# Antibody Fv variants against a bacterial EthD domain-containing protein

Target, a bacterial EthD domain-containing protein (residues unprefixed): MVKLTVLYNLPPDRDAEEFVRWRTTTHQEENAGMPGVIKTDFYIAVNEPDGTPPRYRYITEVWWETMEELRAAFYDPEVQAQLAKDGETFTDRLFLISEEIVTTDN

Starting Fv (heavy chain H:, light chain L:, each numbered sequentially): VH: QITLKESGPTLVKPTQTLTLTCTFSGFSLPTVDMADSWIRQPPGKALEWLALINLYGYNRNNPSLKSRLTVTKDTSKNQVVLTMTNMDPVDTATYYCARSETIFYFEYWGQGTLVTVSS VL: DIQMTQSPSSLSTSVGDRVTITCRASQGIYKWLAWYQQKPGKAPKLLIYEASRLQSGVASRFSGSGSGTDFTFTISSLQPEDVATYFCQQYDKFPTTFGQGTKLEIK

Co-folded model of the target and the binder:
Amino acid sequence: MVKLTVLYNLPPDRDAEEFVRWRTTTHQEENAGMPGVIKTDFYIAVNEPDGTPPRYRYITEVWWETMEELRAAFYDPEVQAQLAKDGETFTDRLFLISEEIVTTDN
Amino acid sequence: QITLKESGPTLVKPTQTLTLTCTFSGFSLPTVDMADSWIRQPPGKALEWLALINLYGYNRNNPSLKSRLTVTKDTSKNQVVLTMTNMDPVDTATYYCARSETIFYFEYWGQGTLVTVSS
Amino acid sequence: DIQMTQSPSSLSTSVGDRVTITCRASQGIYKWLAWYQQKPGKAPKLLIYEASRLQSGVASRFSGSGSGTDFTFTISSLQPEDVATYFCQQYDKFPTTFGQGTKLEIK
Repeated sequence: MVKLTVLYNLPPDRDAEEFVRWRTTTHQEENAGMPGVIKTDFYIAVNEPDGTPPRYRYITEVWWETMEELRAAFYDPEVQAQLAKDGETFTDRLFLISEEIVTTDN
Repeated sequence: QITLKESGPTLVKPTQTLTLTCTFSGFSLPTVDMADSWIRQPPGKALEWLALINLYGYNRNNPSLKSRLTVTKDTSKNQVVLTMTNMDPVDTATYYCARSETIFYFEYWGQGTLVTVSS
Repeated sequence: DIQMTQSPSSLSTSVGDRVTITCRASQGIYKWLAWYQQKPGKAPKLLIYEASRLQSGVASRFSGSGSGTDFTFTISSLQPEDVATYFCQQYDKFPTTFGQGTKLEIK
């Protein structure tokens, strides 16, 4: 399995509750509906016990069976155009593409 | 500075396949959003975007023409190639190649080549 | 597809005059609109992107404004070299689409 991980923060003037509502409904369905998606998760990172905030507050993960499928979806021209437009608002973000090397189910 | 130039036939008969080549020369730093497009302009009419191919080799065609269009890229020759099947007199137009650095608005254009489709 | 409607279709005015051209989108496109200049027999030249941002190397007499569905392009003081056709482009929704243009002449 392969995955795309997006780590990001909201701009300081964005309403976090409004964003989370949209992200967990409409946008979650859009991500799940992308061609070949096996699984998609959204996480909100938590502070350290001493109150230290995480470097990135928000995490989106999307899984595909193969790297070919992931690349066809992520590098689609329409997706890349939307990511470029989003980058005017979400300036603090990181994209990681990963290959599963080993996994264990308990 | 980057320069774009279209090349190919200027006269095509109905039902034939048109092949146009865009040749890039000069240098520009690639961006993750970079894409190369084919755009046509019938005489006296609006521009129509036909297709693109992005930095990663993935393409999109205008849905109205998608089955007629193929766009390929030859990085060793700095070329992007448009193939358009089943040409008709209504396809008579000036054909441009263009490059966008931030996908969908076009900073760089070729001179254009007029393609006439007639018997 | 998003249809782009320009007004007027042609315009004849004098050197030094203020020129205003409008573009209307058939649905909201936020600020994802560009303006181009095209001289006869030449390729288009990008003037403005994001509705109001001036492309590098473009004269400051050119400006754009608007968001949503209604957009305006302005030449503050017309120069002889500005004789051309001007047209808008939306790049919010796939496929990108263009207005039919406004032919600008000097009388």

All structures and effects on binding were computational predictions, and none was measured.

Round 1. H:F104R replaced a CDR-H3 phenylalanine whose contacts were unknown, since the starting design could not be placed reliably on the target. The edit was predicted to weaken binding, and the start remained the incumbent. The variant could not be placed either, so no contacts explained the result.

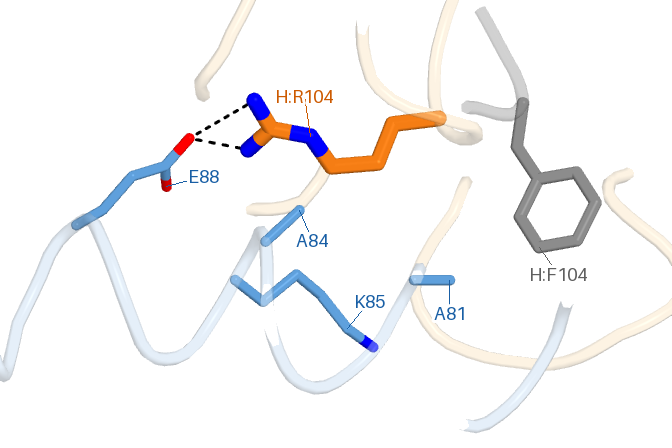
H:F104R with target A81, A84, K85 and E88, showing the old side chain in gray, the new one in orange and target residues in blue. Here and below, any dashes link polar atoms that lie close in one sampled model; some don't hold up in repeat predictions, and the text doesn't count them.

Round 2. H:F104L exchanged the same phenylalanine for a smaller hydrophobic residue. With this edit, the binder was expected to grip the target better, and it became the incumbent. The complex now had a credible pose, although the leucine made no consistent target contact. Its benefit may have come indirectly, through the shape of CDR-H3.

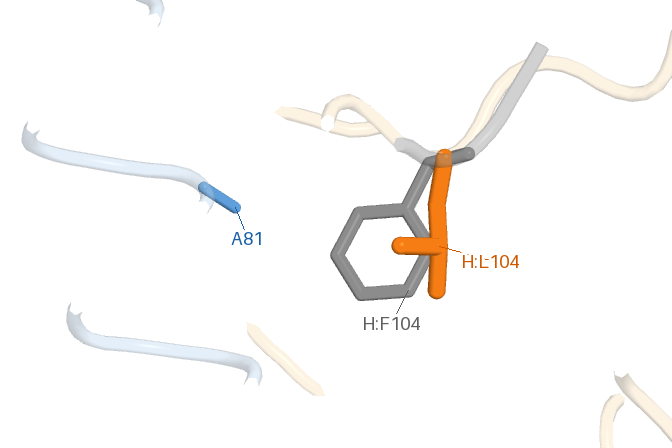
H:F104L with target A81.

Round 3. L:D92L removed a CDR-L3 aspartate that made a backbone hydrogen bond to target K85. The prediction placed it far below the incumbent, and it was dropped. The variant had no dependable pose. Leucine retains the backbone atoms, so the likelier cost was trading a negative charge for a hydrophobic group beside the lysine.

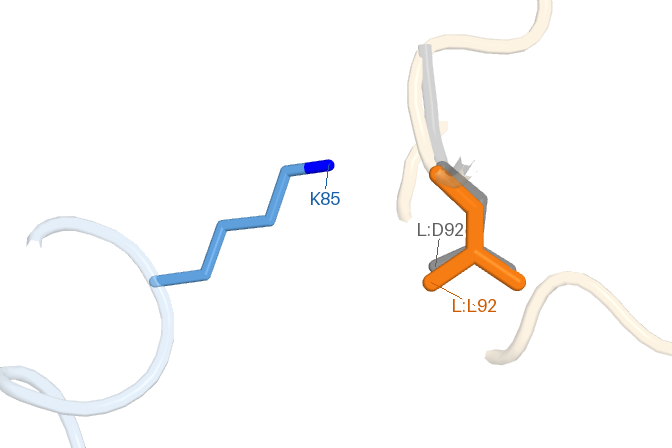
L:D92L, overlaid on the earlier design's pose, with target K85.

Round 4. H:Y56H changed a CDR-H2 tyrosine that rested against target Y75 and Q80. The edit left predicted binding about unchanged and was not kept. Histidine still touched Y75 but no longer Q80, and H:T102 lost its contact with target A84. A smaller ring apparently sufficed against Y75, and the lost contacts seemed to matter little.

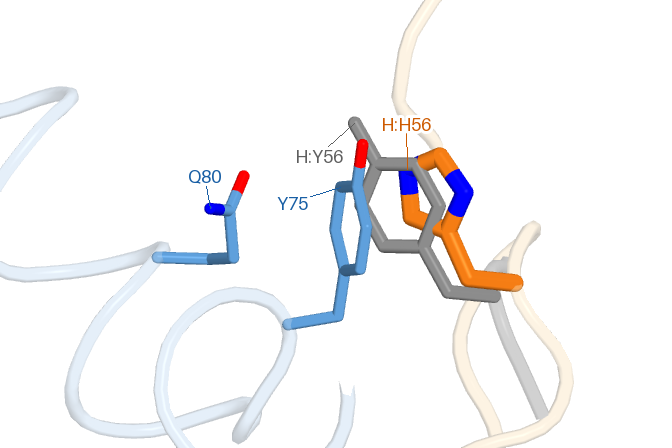
H:Y56H with target Y75 and Q80.

Round 5. H:I103W replaced a CDR-H3 isoleucine lying against target A84 and K85. With it, the modelled grip was far worse, so the isoleucine stayed. No reliable placement emerged. The large, rigid indole probably could not fit where the loop met the target helix.

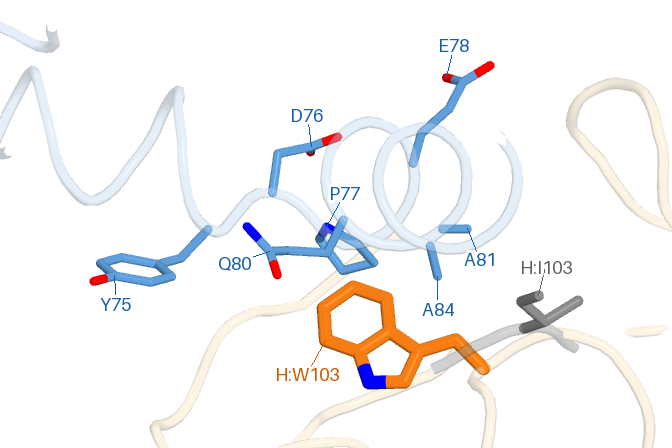
H:I103W, overlaid on the earlier design's pose, with target Y75, D76, P77, E78, Q80, A81 and A84.

Round 6. H:N59S shortened a CDR-H2 asparagine that only grazed target P77. The computed ranking put it far below the incumbent, and it was set aside. The binder's position became uncertain, a larger effect than so marginal a contact could explain.

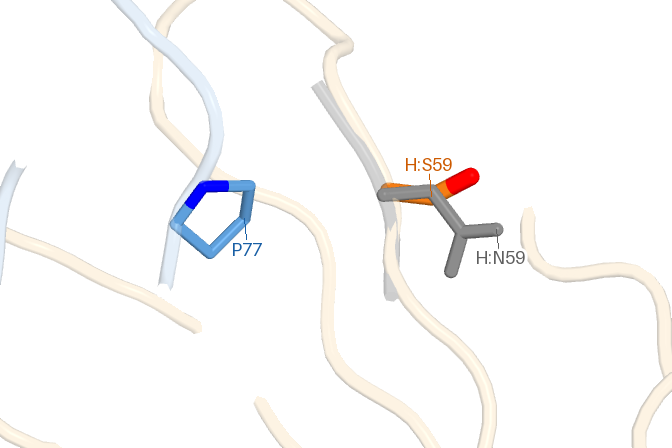
H:N59S, overlaid on the earlier design's pose, with target P77.

Round 7. H:D33F replaced a CDR-H1 aspartate that had no lasting contact with the target. The edit strengthened predicted binding and was carried forward. The phenylalanine settled against target Q80, L83 and A84. Meanwhile H:I103 left A84 and picked up P77, Q80 and A81, and H:T102 released Q80 and A84. The ring probably covered a largely nonpolar helix face that offered little to a carboxylate.

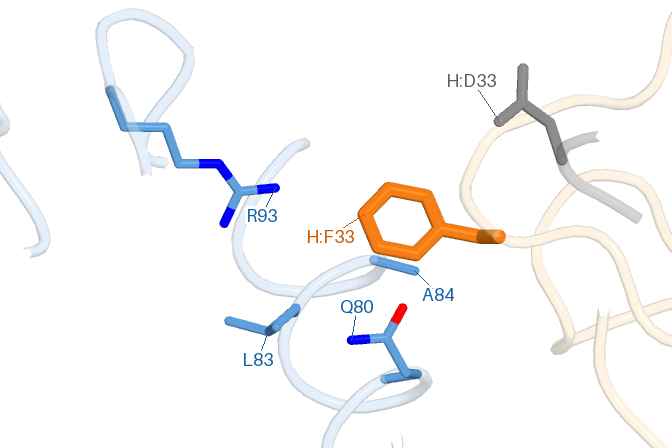
H:D33F, with the old binder overlaid on the new pose, beside target Q80, L83, A84 and R93.

Round 8. H:N54P changed a CDR-H2 asparagine that hydrogen-bonded to the backbone of target Y75. With proline there, the binder was predicted to grip far worse, and the incumbent stood. The variant had no trustworthy pose. Proline cannot donate a hydrogen bond and also restricts the backbone, so it may have both removed an anchor and distorted the loop.

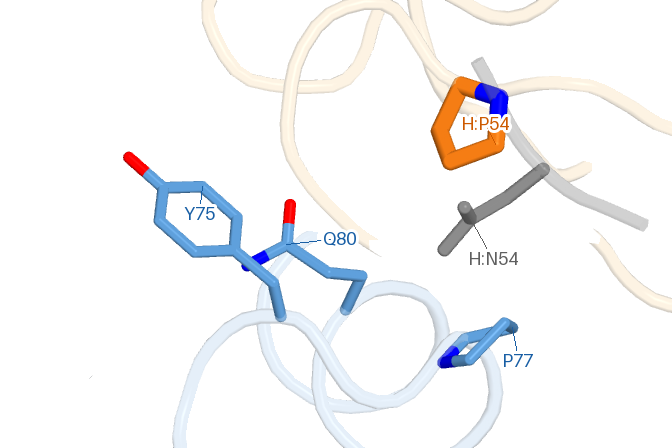
H:N54P with target Y75, P77 and Q80.

Round 9. L:Y91D replaced a CDR-L3 tyrosine in light contact with target K85. Modelling placed it far below the incumbent, and it was discarded. The complex could no longer be modelled with confidence. Although an acid might seem to suit the lysine, the tyrosine ring may have been needed to support the surrounding binder loops.

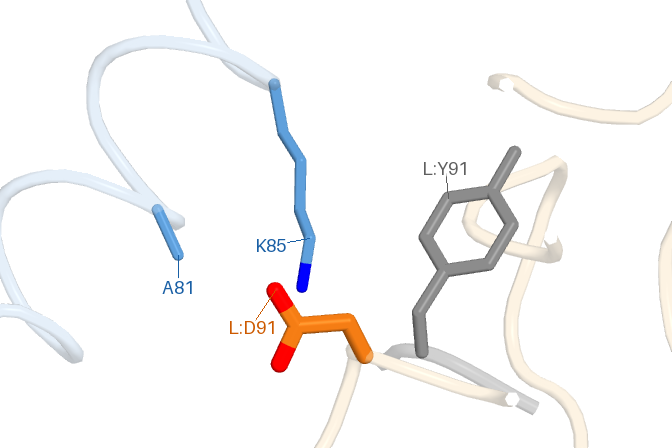
L:Y91D with target A81 and K85.

Round 10. H:V32Y enlarged a CDR-H1 valine that just brushed target Q80. The edit weakened computed binding and was not retained. Tyrosine reached target F74 and F95, but H:I103 shifted from P77, Q80 and A81 to A84 and K85. Accommodating the stiff, hydroxyl-bearing ring may have cost more at CDR-H3 than the new contacts returned.

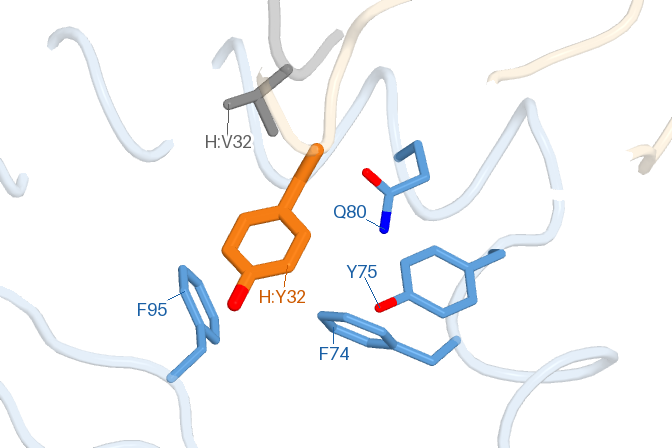
H:V32Y with target F74, Y75, Q80 and F95.

Round 11. H:V32M changed the same valine, with its glancing contact to target Q80. With methionine, the binder was expected to grip better, and this variant became the incumbent. The side chain reached target F74 and F95, as tyrosine had, but H:I103 kept its contacts. A flexible, nonpolar chain could probably fit against these two rings without displacing the rest of the interface.

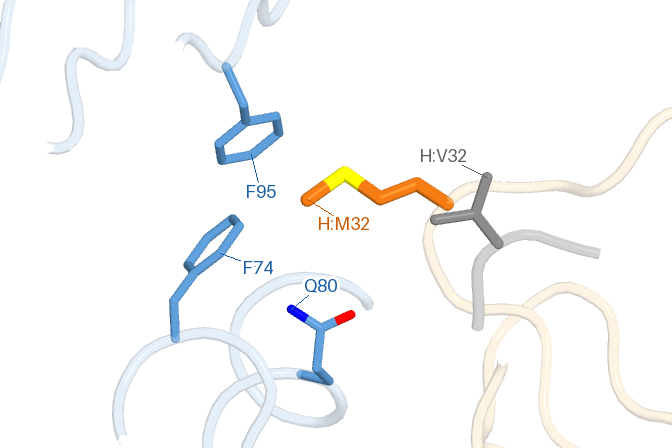
H:V32M with target F74, Q80 and F95.

Round 12. H:Y56W enlarged the CDR-H2 tyrosine, which at this stage leaned on target Y75. The prediction put it below the incumbent, and tyrosine was retained. Tryptophan also touched Y75 and gained no other partner. Since histidine had been tolerated, the site seemed to accept a single ring more readily than a bulkier fused one.

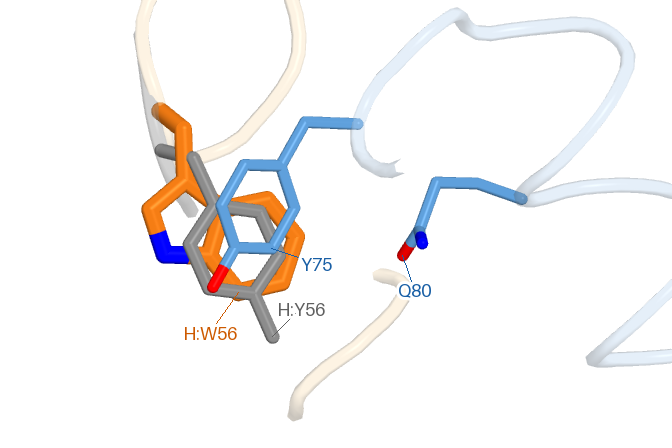
H:Y56W with target Y75 and Q80.

Round 13. H:M34A + H:N59S changed a CDR-H1 methionine with no persistent target contact and the asparagine at the edge of target P77. The pair left predicted binding about the same, and neither edit was kept. Alanine likewise made no stable contact, and serine still skimmed P77. H:N59S had been very costly in round 6, so its effect evidently depended on context. Either the CDR-H1 edits adopted since then or H:M34A could have cushioned it.

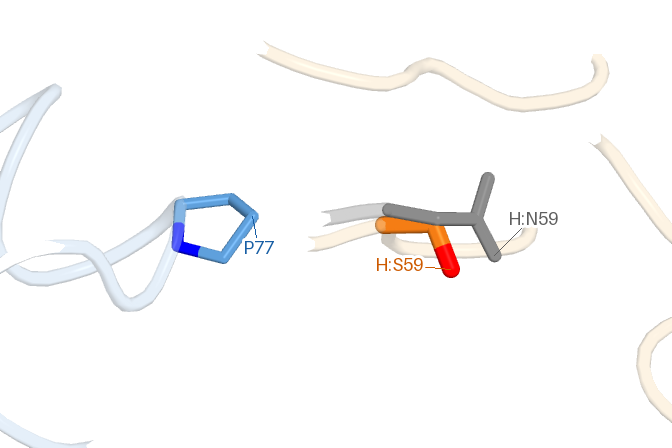
H:N59S with target P77.

Round 14. H:R60K + L:T96W changed a CDR-H2 arginine, which contacted target P77 and formed a salt bridge with E78, and a CDR-L3 threonine with no regular target contact. With both edits, the modelled grip improved, and both were carried forward. Lysine preserved the packing and the salt bridge, while tryptophan added a contact with target A81. Filling space over that small alanine was a plausible source of the gain, but neither edit was tested alone.

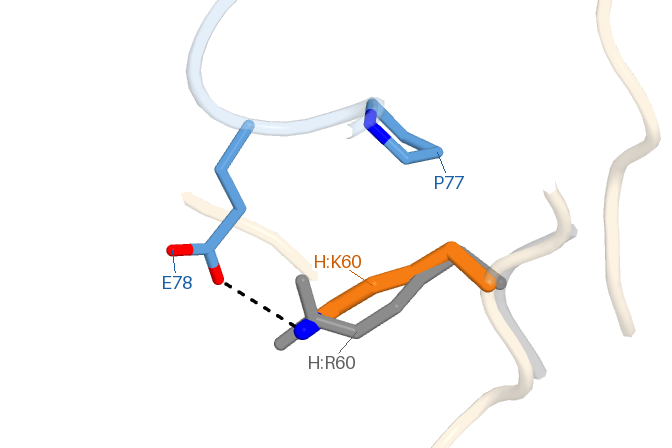
H:R60K with target P77 and E78.

Round 15. L:F94N replaced a CDR-L3 phenylalanine that lay across target P77, E78 and A81. The computed ranking placed it below the incumbent, and it was dropped. Asparagine formed a hydrogen bond to E78 but lost the ring's packing. That polar bond, in competition with water, probably did not make up for uncovering the proline and alanine.

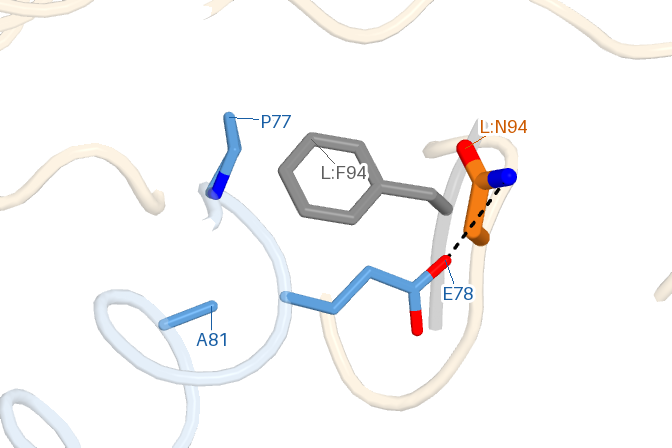
L:F94N with target P77, E78 and A81.

Round 16. H:F33I changed the CDR-H1 phenylalanine that covered target Q80, L83 and A84. The edit was predicted to weaken binding, so phenylalanine stayed. Isoleucine reached only A84. Hydrophobicity alone appeared insufficient here, and the breadth of the ring was probably needed to span neighbouring turns of the helix.

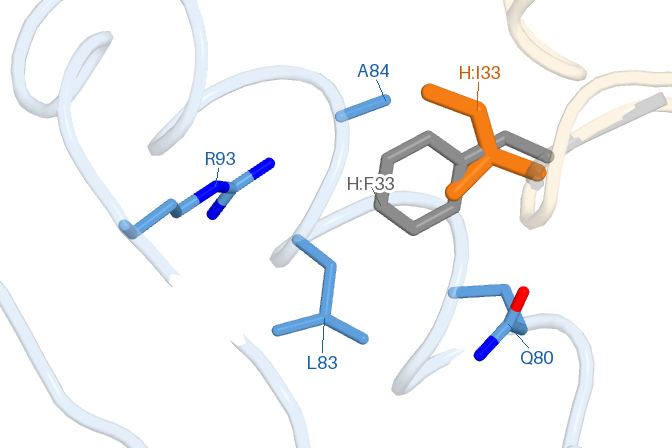
H:F33I with target Q80, L83, A84 and R93.

The best design overall was the incumbent from round 14, carrying H:V32M + H:D33F + H:R60K + H:F104L + L:T96W. Its predicted binding was far better than that of the start, and its interface was modelled with confidence.

Final Fv: VH: QITLKESGPTLVKPTQTLTLTCTFSGFSLPTMFMADSWIRQPPGKALEWLALINLYGYNKNNPSLKSRLTVTKDTSKNQVVLTMTNMDPVDTATYYCARSETILYFEYWGQGTLVTVSS VL: DIQMTQSPSSLSTSVGDRVTITCRASQGIYKWLAWYQQKPGKAPKLLIYEASRLQSGVASRFSGSGSGTDFTFTISSLQPEDVATYFCQQYDKFPWTFGQGTKLEIK

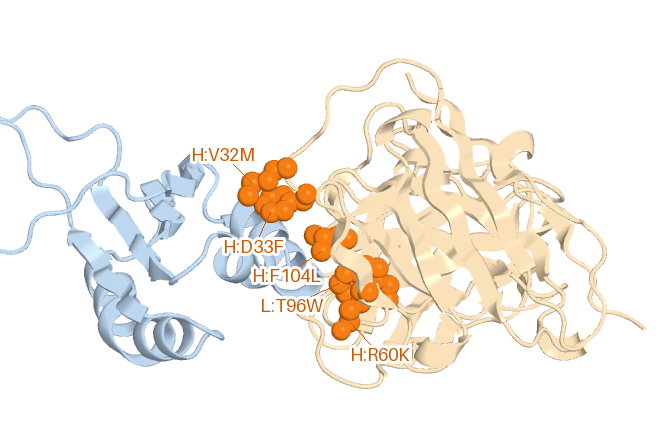
The whole final complex, with the target in pale blue, the binder in pale orange and side chains that differ from the start as orange spheres.

The predictions favored a binder that covered the target's mostly helical site with hydrophobic side chains of matched size. In CDR-H1, this meant flexible H:M32 against F74 and F95, and aromatic H:F33 across Q80, L83 and A84. In CDR-H3, it meant medium-sized aliphatic residues: H:I103 on P77, Q80 and A81, and H:L104, which in the final model contacted A81, A84 and K85. Aromatic rings extended the cover, with L:F94 and L:W96 meeting at A81, H:Y56 on Y75, and H:Y58 along R71, A72, Y75 and P77.

The favored design also gave the target's polar groups partners: a hydrogen-bond donor at H:N54 for the Y75 backbone, a positive charge at H:K60 for E78, and a negative one at L:D92 for K85. L:K31 paired with E88 and L:W32 lay against K85 and E88, though neither was varied. The predictions disfavored arginine at H:104, tyrosine at H:32, tryptophan at H:56 or H:103, proline at H:54, leucine in place of the L:D92 acid, and loss of the rings at H:33, L:91 or L:94.